Biochemist: This site on a bacterial response regulator mixes greasy side chains with charged ones and stretches of loop. How does a small helical binder cover the nonpolar parts while accommodating the polar groups beside them?

The target sequence is: MKKILIVDDSVSIANAMRRALESLRYEVETLHESATFFDGRVTAFDPDLLILDINMPRFDGFYVLEMAKKINTCPRAKFLMCSTKIFEQDLNRARSLGADDFLIKPFNAAELTAKISALIGPP

The starting minibinder is: MSRLERIVDRERRRLSRELARVSREFIRKYAAGKASPSDERRFLRRVKRLNRAARLKLLLRERRRRAA

In silico complex, binder last:
């Protein structure tokens, strides 16, 4: 069973994504505070995919991505970046940091599912 | 749980407590724009130690399950 971790400070958005992906039989966990990314639970969960929101308080998604890559956290996981607004500069920055793909809010369940299937295959 | 798994989990819990203290201070400094590269290295070193212990616990659990 493929494992997906959602890191997004919006509880409602994270829960909507979780419900959609669980109905497709993915194993899903959510984190609503970026600071908790580094407390060992992510490594213990061992996700196949991280869906990482960019705009979060304290540690933004760029910092989380950069630090996770720098210290080799979840080295086999794919990173899907997620944001309401993406400028060309942000896309280039995320790519240089090792992001695998991007998803622009708002999106529907079909768009989410298509991105996930392309990155990690079926559940 | 094997004896080795218990030893690793005890160390993981110790490292988790140590990281909790260091991370709270680092996050405060980082949010204020006052975190130094040295502060970041200290934080990341603790994270790396904890991640290694967590990964080892996972590997030992997987090895035990395959042997059963």
């Amino acid at each position: 069973m493929k494992k997906i971790l959602i890191v997004d400070d919006s509880v409602s958005i994270a829960n909507a994504m979780r419900r959609a992906l669980e109905s497709l039989r993915y194993e899903v966990e959510t984190l609503h505070e970026s600071a908790t990314f580094f407390d060992g639970r992510v490594t213990a969960f061992d996700p196949d995919l991280l869906i990482l929101d960019i705009n979060m308080p304290r540690f933004d998604g760029f910092y989380v991505l950069e630090m996770a890559k720098k210290i080799n956290t979840c080295p086999r996981a794919k990173f899907l970046m997620c944001s309401t607004k993406i400028f060309e500069q942000d896309l280039n920055r995320a790519r240089s940091l090792g992001a695998d793909d991007f998803l622009i809010k708002p999106f529907n369940a079909a768009e989410l599912t298509a991105k996930i299937s392309a990155l990690i295959g079926p559940p | 749980m094997s004896r080795l798994e218990r030893i690793v989990d005890r160390e993981r819990r110790r490292l988790s407590r140590e990281l909790a203290r260091v991370s709270r201070e680092f996050i405060r400094k980082y949010a204020a724009g006052k975190a130094s590269p040295s502060d970041e290295r200290r934080f990341l070193r603790r994270v790396k130690r904890l991640n290694r212990a967590a990964r080892l616990k996972l590997l030992l659990r997987e090895r035990r399950r395959r042997a059963a």

Structural biologist: It uses two helices. On the first, Phe26, Ile27 and Tyr30 gather around target Phe59. The second runs across target Phe38, Met67 and Ile71, with polar contacts on either side. All structures and outcomes here come from computational prediction, with nothing measured. Each variant is compared with the baseline, the best design so far.

Biochemist: What happens with Ile27Lys + Glu40Asp + Phe43Trp + Lys48Leu?

Structural biologist: It ranks far lower, with no reliable binding arrangement. Binder Ile27 and Phe43 both lay against target Phe59, and Glu40 reached target Tyr63 and Lys70. Added charge, extra bulk or a shorter acid could each disturb that cluster, but their effects cannot be separated.

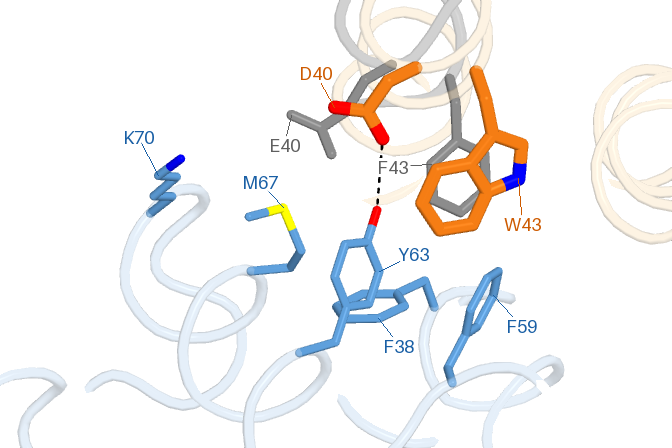
Phe43Trp and Glu40Asp near target Phe38, Phe59, Tyr63 and Lys70, with old side chains gray, new ones orange and target residues blue. Dashes in these pictures mark polar contacts in a single prediction; only those that persist from model to model count as bonds in the text.

Biochemist: And Leu19Ala + Ile27Met + Tyr30Phe + Leu44Ile?

Structural biologist: Predicted binding is much weaker. Met27 keeps the isoleucine's partners, but Phe30 lacks the tyrosine's contact with target Arg58. Binder Glu40 loses its hydrogen bond to target Tyr63, and Phe43 trades target Phe59 for Met67. Together, these mild-looking changes seem to unsettle the aromatic cluster.

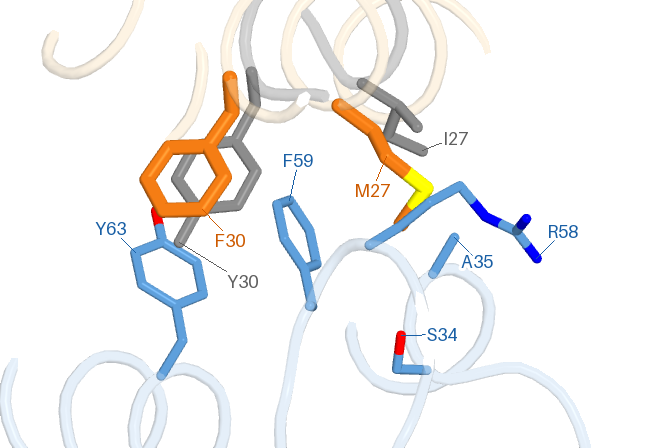
Ile27Met and Tyr30Phe beside target Ala35, Arg58, Phe59 and Tyr63.

Biochemist: How does Phe43Tyr + Leu44Lys + Lys48Arg + Ala54Leu fare?

Structural biologist: It underperforms badly in silico, and its placement becomes uncertain. Binder Leu44 covered target Met67 and Ile71, an awkward setting for a charged lysine. That is a plausible cause, though any of the four could contribute.

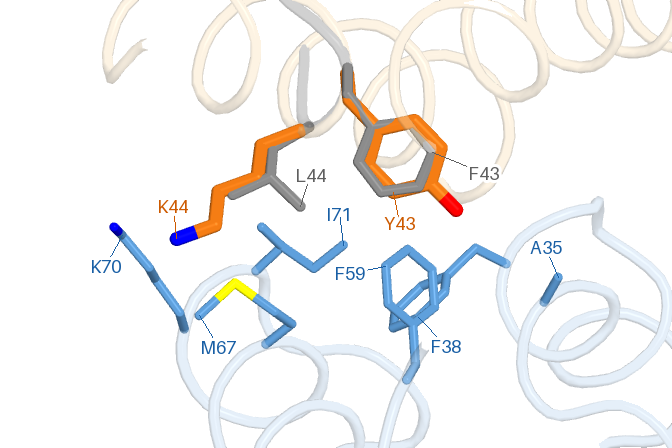
Leu44Lys and Phe43Tyr overlaid on the earlier pose, near target Phe38, Phe59, Met67 and Ile71.

Biochemist: What about Phe43Val + Val47Ile + Lys48Glu + Leu50Tyr?

Structural biologist: The set is predicted to destabilize the complex severely, leaving no dependable model of it. Valine at binder position 43 probably cannot span target Phe38 and Phe59 as the ring did. Meanwhile, larger residues must fit where Val47 met target Ile71 and Leu50 met the target's Asp39–Gly40 loop.

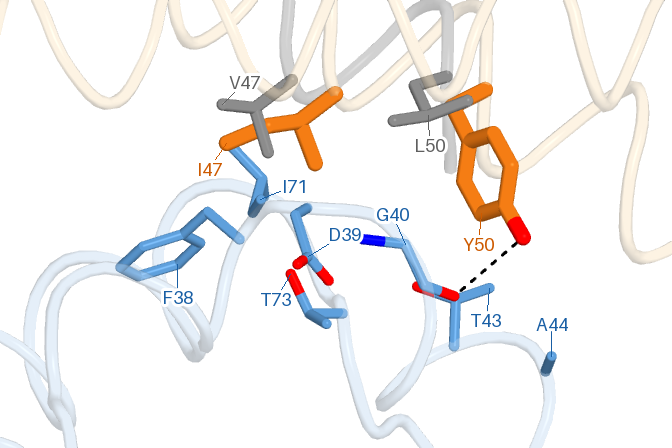
Leu50Tyr and Val47Ile near target Phe38, Asp39, Gly40 and Ile71.

Biochemist: What does Ser16Ala do?

Structural biologist: The ranking is essentially unchanged. Ser16, on the binder's first helix, only grazed target Asp39, and alanine makes no lasting contact. The hydroxyl appears to contribute little, and the starting design remains the baseline.

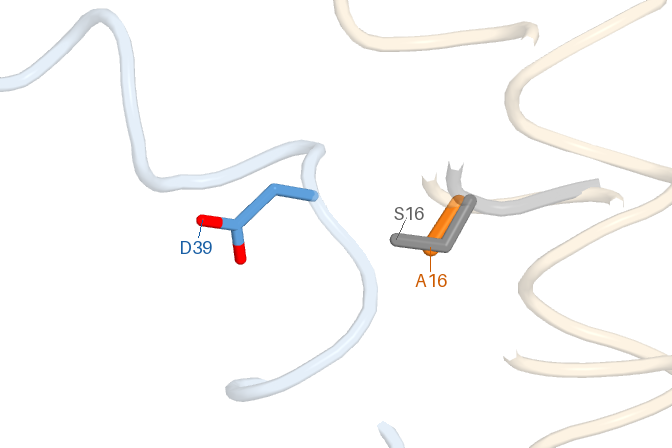
Ser16Ala beside target Asp39.

Biochemist: And Ile27Trp?

Structural biologist: Predicted binding is far weaker, with no trustworthy pose. The isoleucine nestled among target Ala35, Arg58 and Phe59. An indole is much larger, so I infer that this space has limited room.

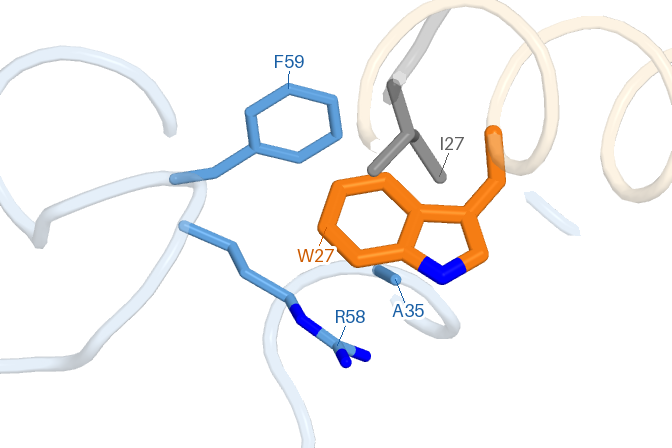
Ile27Trp with target Ala35, Arg58 and Phe59.

Biochemist: How about Glu40Met?

Structural biologist: That ranks much lower, and the binder finds no definite seat. Its glutamate hydrogen-bonded to target Tyr63 and formed a salt bridge with Lys70. Methionine has similar reach but no carboxylate, suggesting that this position needs the polar end group.

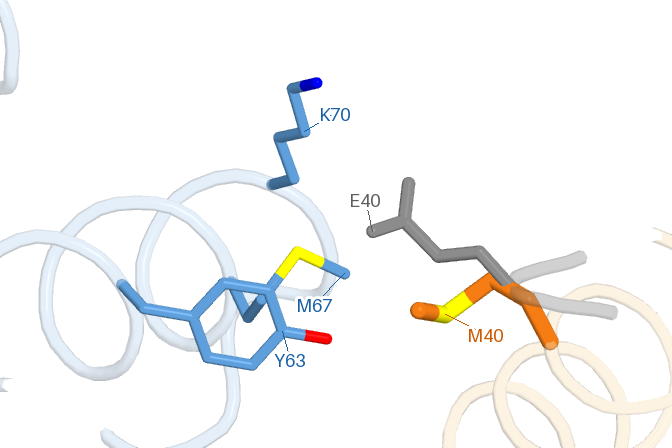
Glu40Met near target Tyr63, Met67 and Lys70.

Biochemist: What comes of Asp9Glu + Ile27Val + Tyr30His + Lys48Gln?

Structural biologist: This variant outperforms the baseline in silico and replaces it. His30 stays against target Phe59 and Tyr63 and adds a hydrogen bond to the backbone of target Arg58. The smaller Val27 keeps all the isoleucine's partners, Gln48 still rests on target Ile71, and Glu9 lies off the interface. Binder Phe26 also reaches target Tyr63. A compact ring that can hydrogen-bond plausibly suits a loop with exposed backbone, but the gain belongs to the group.

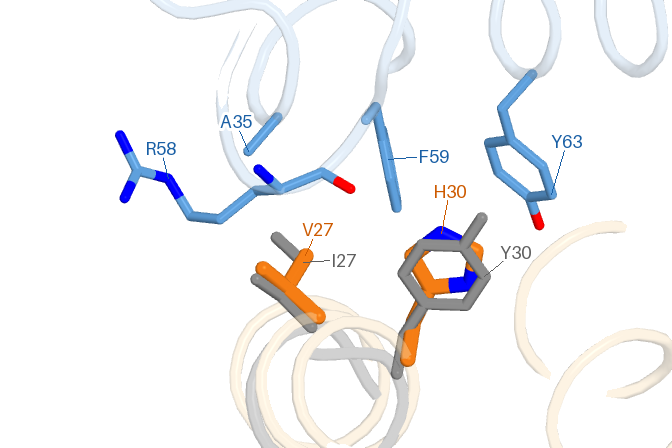
Ile27Val and Tyr30His beside target Ala35, Arg58, Phe59 and Tyr63.

Biochemist: What about Leu19Tyr?

Structural biologist: Predicted binding is about the same, so leucine stays. The tyrosine lies against target Phe38 and Asp39, which leucine only brushed. Extra contact at this edge apparently brings no net benefit.

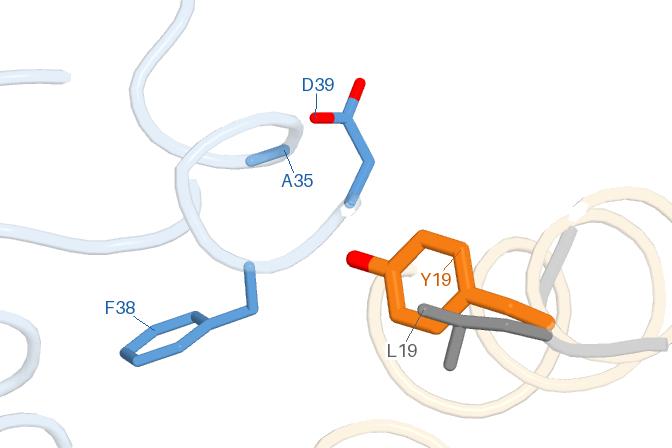
Leu19Tyr with target Ala35, Phe38 and Asp39.

Biochemist: And Phe43Tyr alone?

Structural biologist: It ranks higher and joins the baseline. The ring keeps target Phe59 but loses Phe38, and binder Glu40 gives up its salt bridge. Farther along the second helix, Asn51 gains contact with target Ile71, and Arg55 with target Pro75. No hydrogen bond appears for the new hydroxyl, so the contacts don't clearly explain the gain. The earlier loss involving this substitution probably depended on its companions or that baseline.

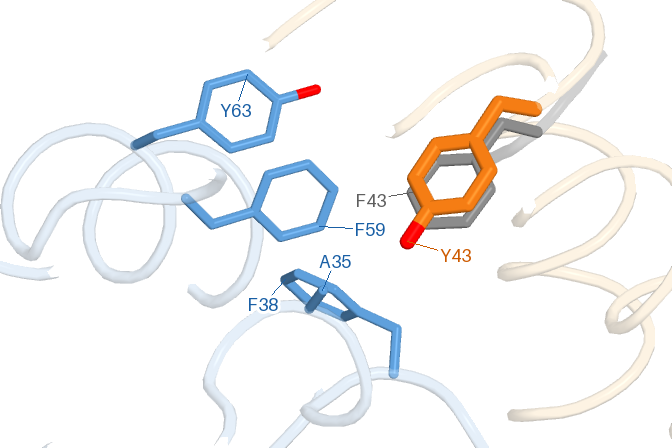
Phe43Tyr among target Ala35, Phe38, Phe59 and Tyr63.

Biochemist: How does Phe26Ile + Leu44Met + Leu50Phe + Arg55Tyr do?

Structural biologist: It underperforms by a wide margin in silico, without a convincing docked arrangement. Binder Phe26 lay against target Phe59 and Tyr63, and Arg55 against target Thr43 and Pro75. Removing one ring from the aromatic cluster while adding two near the target's loops may spoil the fit, though no single substitution can be blamed.

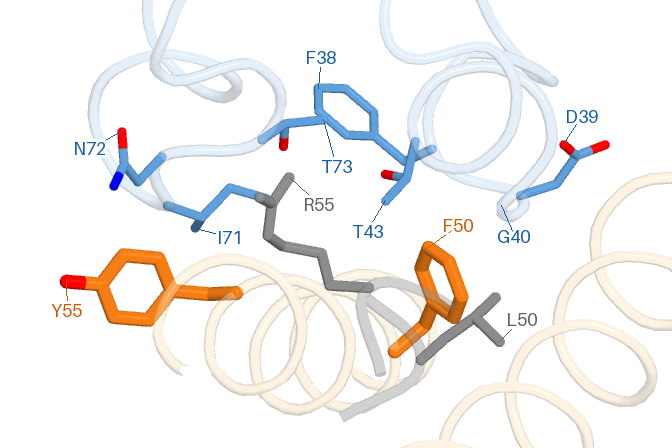
Leu50Phe and Arg55Tyr near target Asp39, Gly40, Thr43 and Thr73.

Biochemist: What of Val27Ile + His30Tyr + Tyr43Phe + Gln48Lys?

Structural biologist: Predicted binding is weaker. This restores the starting sequence except for Glu9. Binder Glu40 regains its salt bridge, but Ile27 misses target Ala35, Ala31 leaves target Arg58, and Arg55 leaves target Pro75. The result supports the baseline's four residues as a set, and suggests that recovering a salt bridge need not offset lost packing.

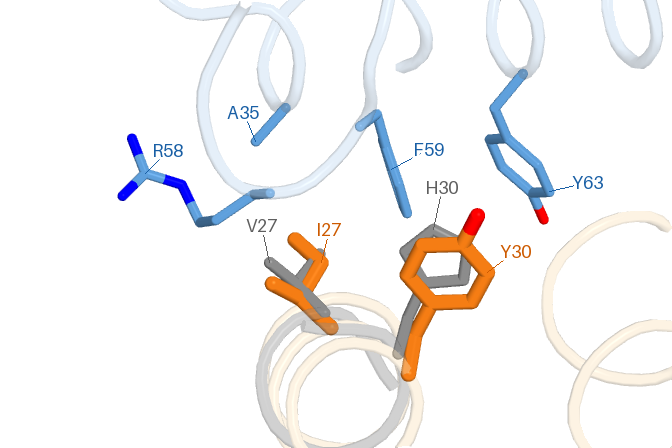
Val27Ile and His30Tyr beside target Ala35, Arg58, Phe59 and Tyr63.

Biochemist: And Glu40Asp by itself?

Structural biologist: It is predicted to destabilize the complex greatly, and no clear pose emerges. In this baseline, the binder's glutamate hydrogen-bonds to target Tyr63. Aspartate keeps the charge but is one methylene shorter. Taken with the methionine result, this suggests that both reach and a carboxylate matter.

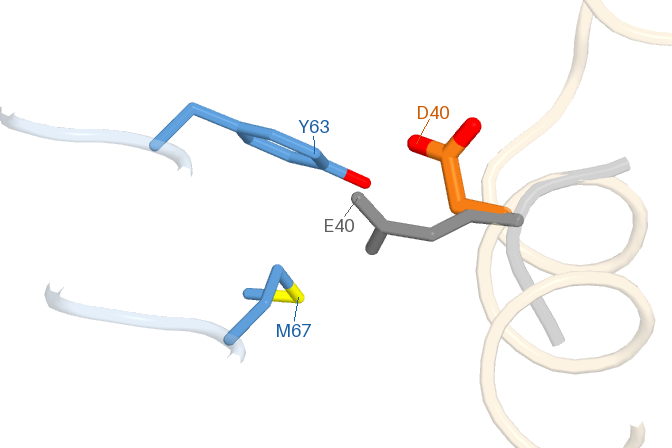
Glu40Asp overlaid on the earlier pose, near target Tyr63 and Met67.

Biochemist: What does Leu58Arg give?

Structural biologist: A much lower ranking. The leucine, far along the binder's second helix, rested on target Asp46. Arginine forms salt bridges with target Asp46 and Asp48 and a hydrogen bond to the Asp46 backbone, but also approaches the like charge of target Arg76. Binder Phe26, Asn51 and Arg55 each lose a contact. Repulsion and disturbed packing may outweigh the new pairs, which must also compete with water.

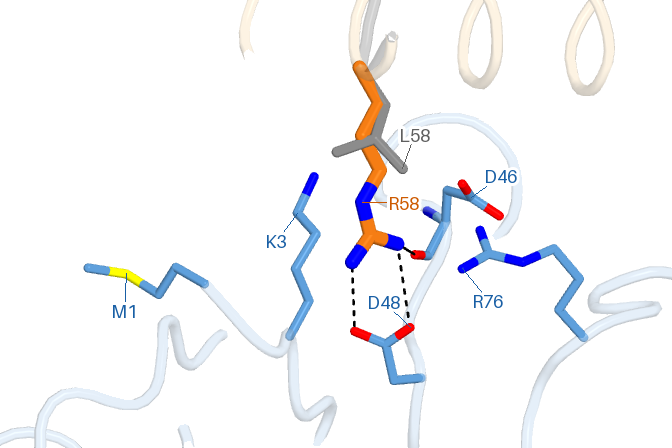
Leu58Arg, with the old binder overlaid on the new pose, near target Asp46, Asp48 and Arg76.

Biochemist: How about Val47Lys?

Structural biologist: Predicted binding is far weaker, and the binder docks differently. Valine sat between target Phe38 and Ile71. Lysine instead hydrogen-bonds to the backbone of target Met56 and Arg58 and lies against Asp60. The original nonpolar seat probably cannot accommodate a long, charged side chain.

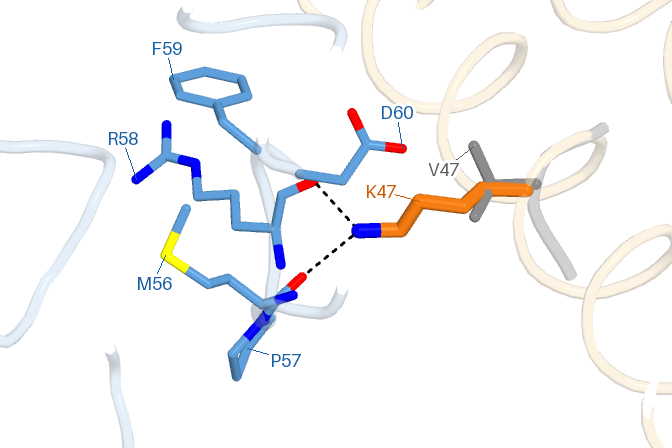
Val47Lys, with the old binder overlaid on the new pose, near target Met56, Arg58 and Asp60.

Biochemist: And Ala54Ile?

Structural biologist: It is predicted to stabilize the complex and is carried into the baseline. Alanine touched only target Thr43, while isoleucine covers Gly40, Thr43 and Ala44. Those small residues seem to leave room for a branched hydrophobic group. Binder Glu40 also recovers target Met67 and Lys70, although a few contacts slip elsewhere, including Leu50's with target Asp39.

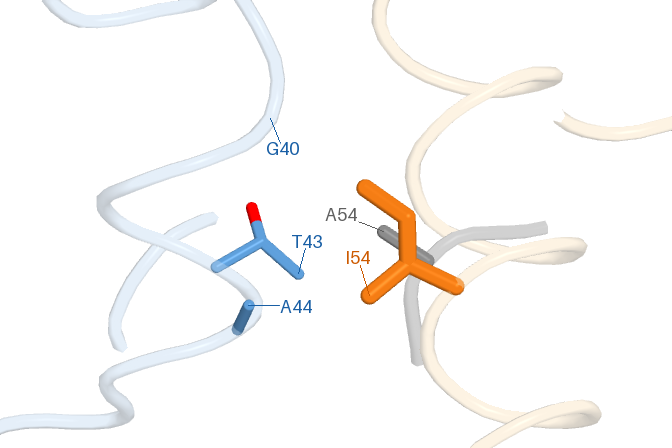
Ala54Ile with target Gly40, Thr43 and Ala44.

Biochemist: What happens with Leu19Ile + His30Ser + Arg55Ser + Leu58Phe?

Structural biologist: It ranks far below the baseline, with no settled position on the target. Binder His30 hydrogen-bonded to the backbone of target Arg58, and Arg55 to that of target Asn72 and Thr73. Serines are probably too short for either job, though the other two changes could also matter.

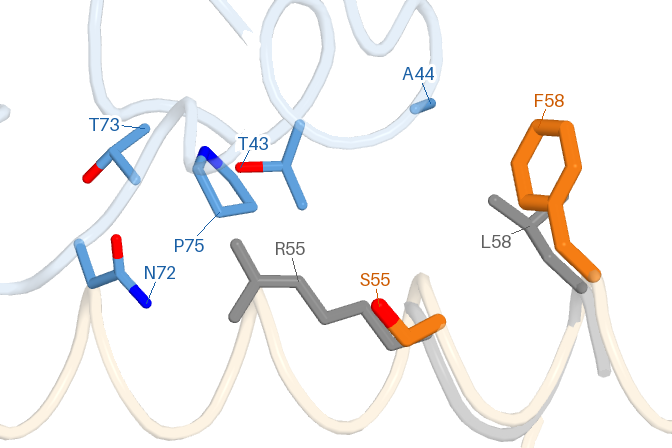
Leu58Phe and Arg55Ser overlaid on the earlier pose, near target Thr43, Ala44, Asn72 and Thr73.

Biochemist: And Glu40Ser + Val47Trp + Leu50Asp + Ile54Gln?

Structural biologist: This variant heavily underperforms in silico, and its binding mode is unresolved. The binder loses the carboxylate serving target Tyr63 and Lys70, puts an indole where valine met target Phe38, adds an acid near target Asp39, and makes position 54 polar. Any of these could hurt.

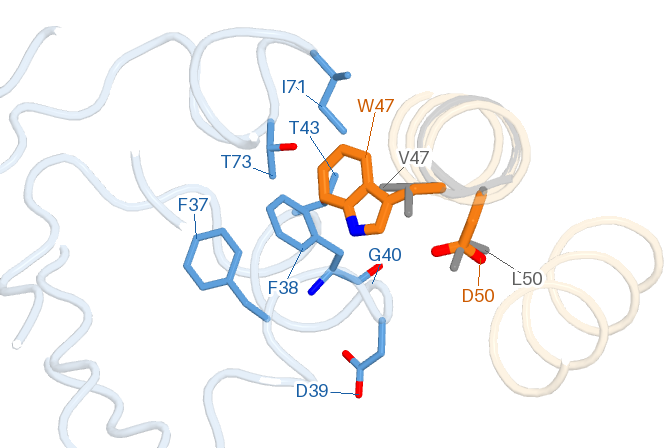
Val47Trp and Leu50Asp overlaid on the earlier pose, near target Phe38, Asp39 and Ile71.

Biochemist: Which design is best overall?

Structural biologist: The one carrying Asp9Glu + Ile27Val + Tyr30His + Phe43Tyr + Lys48Gln + Ala54Ile. It ranks far higher than the start, and its interface is predicted with confidence.

Its sequence is: MSRLERIVERERRRLSRELARVSREFVRKHAAGKASPSDERRYLRRVQRLNRAIRLKLLLRERRRRAA

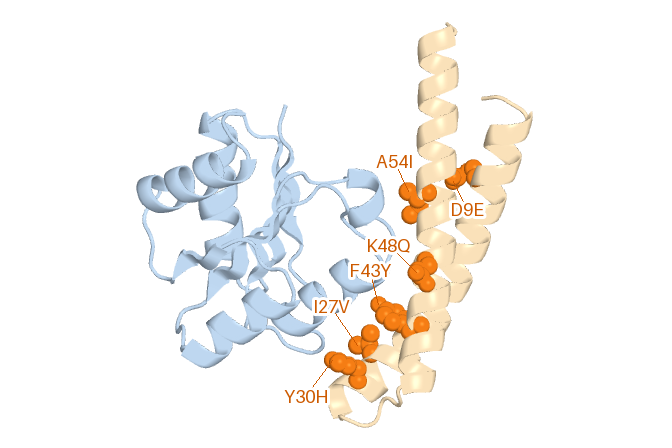
The whole final complex, with the target pale blue, the binder pale orange and side chains that differ from the start as orange spheres.

Biochemist: So what does this target want from a binder?

Structural biologist: The predictions favor a cluster around target Phe59, built from binder Phe26, Val27, His30 and Tyr43, which in this design also touches target Phe38. Valine and histidine are supported only in combination, tyrosine on its own. Binder position 40 favors glutamate, with the length and chemistry to reach target Tyr63 and Lys70.

Along the second helix, they favor nonpolar Leu44 and Val47 over the target's Phe38, Met67 and Ile71 patch, and Ile54 over its Gly40, Thr43 and Ala44. Binder Asn51 and Arg55 add hydrogen bonds to target Thr43 and the neighboring loop, though neither is varied alone.

The predictions disfavor tryptophan at binder position 27, a shortened or nonpolar side chain at 40, lysine at 47 and arginine at 58. The single changes at 16 and 19 make little difference. Here, additional contacts seem useful only when the central fit is preserved.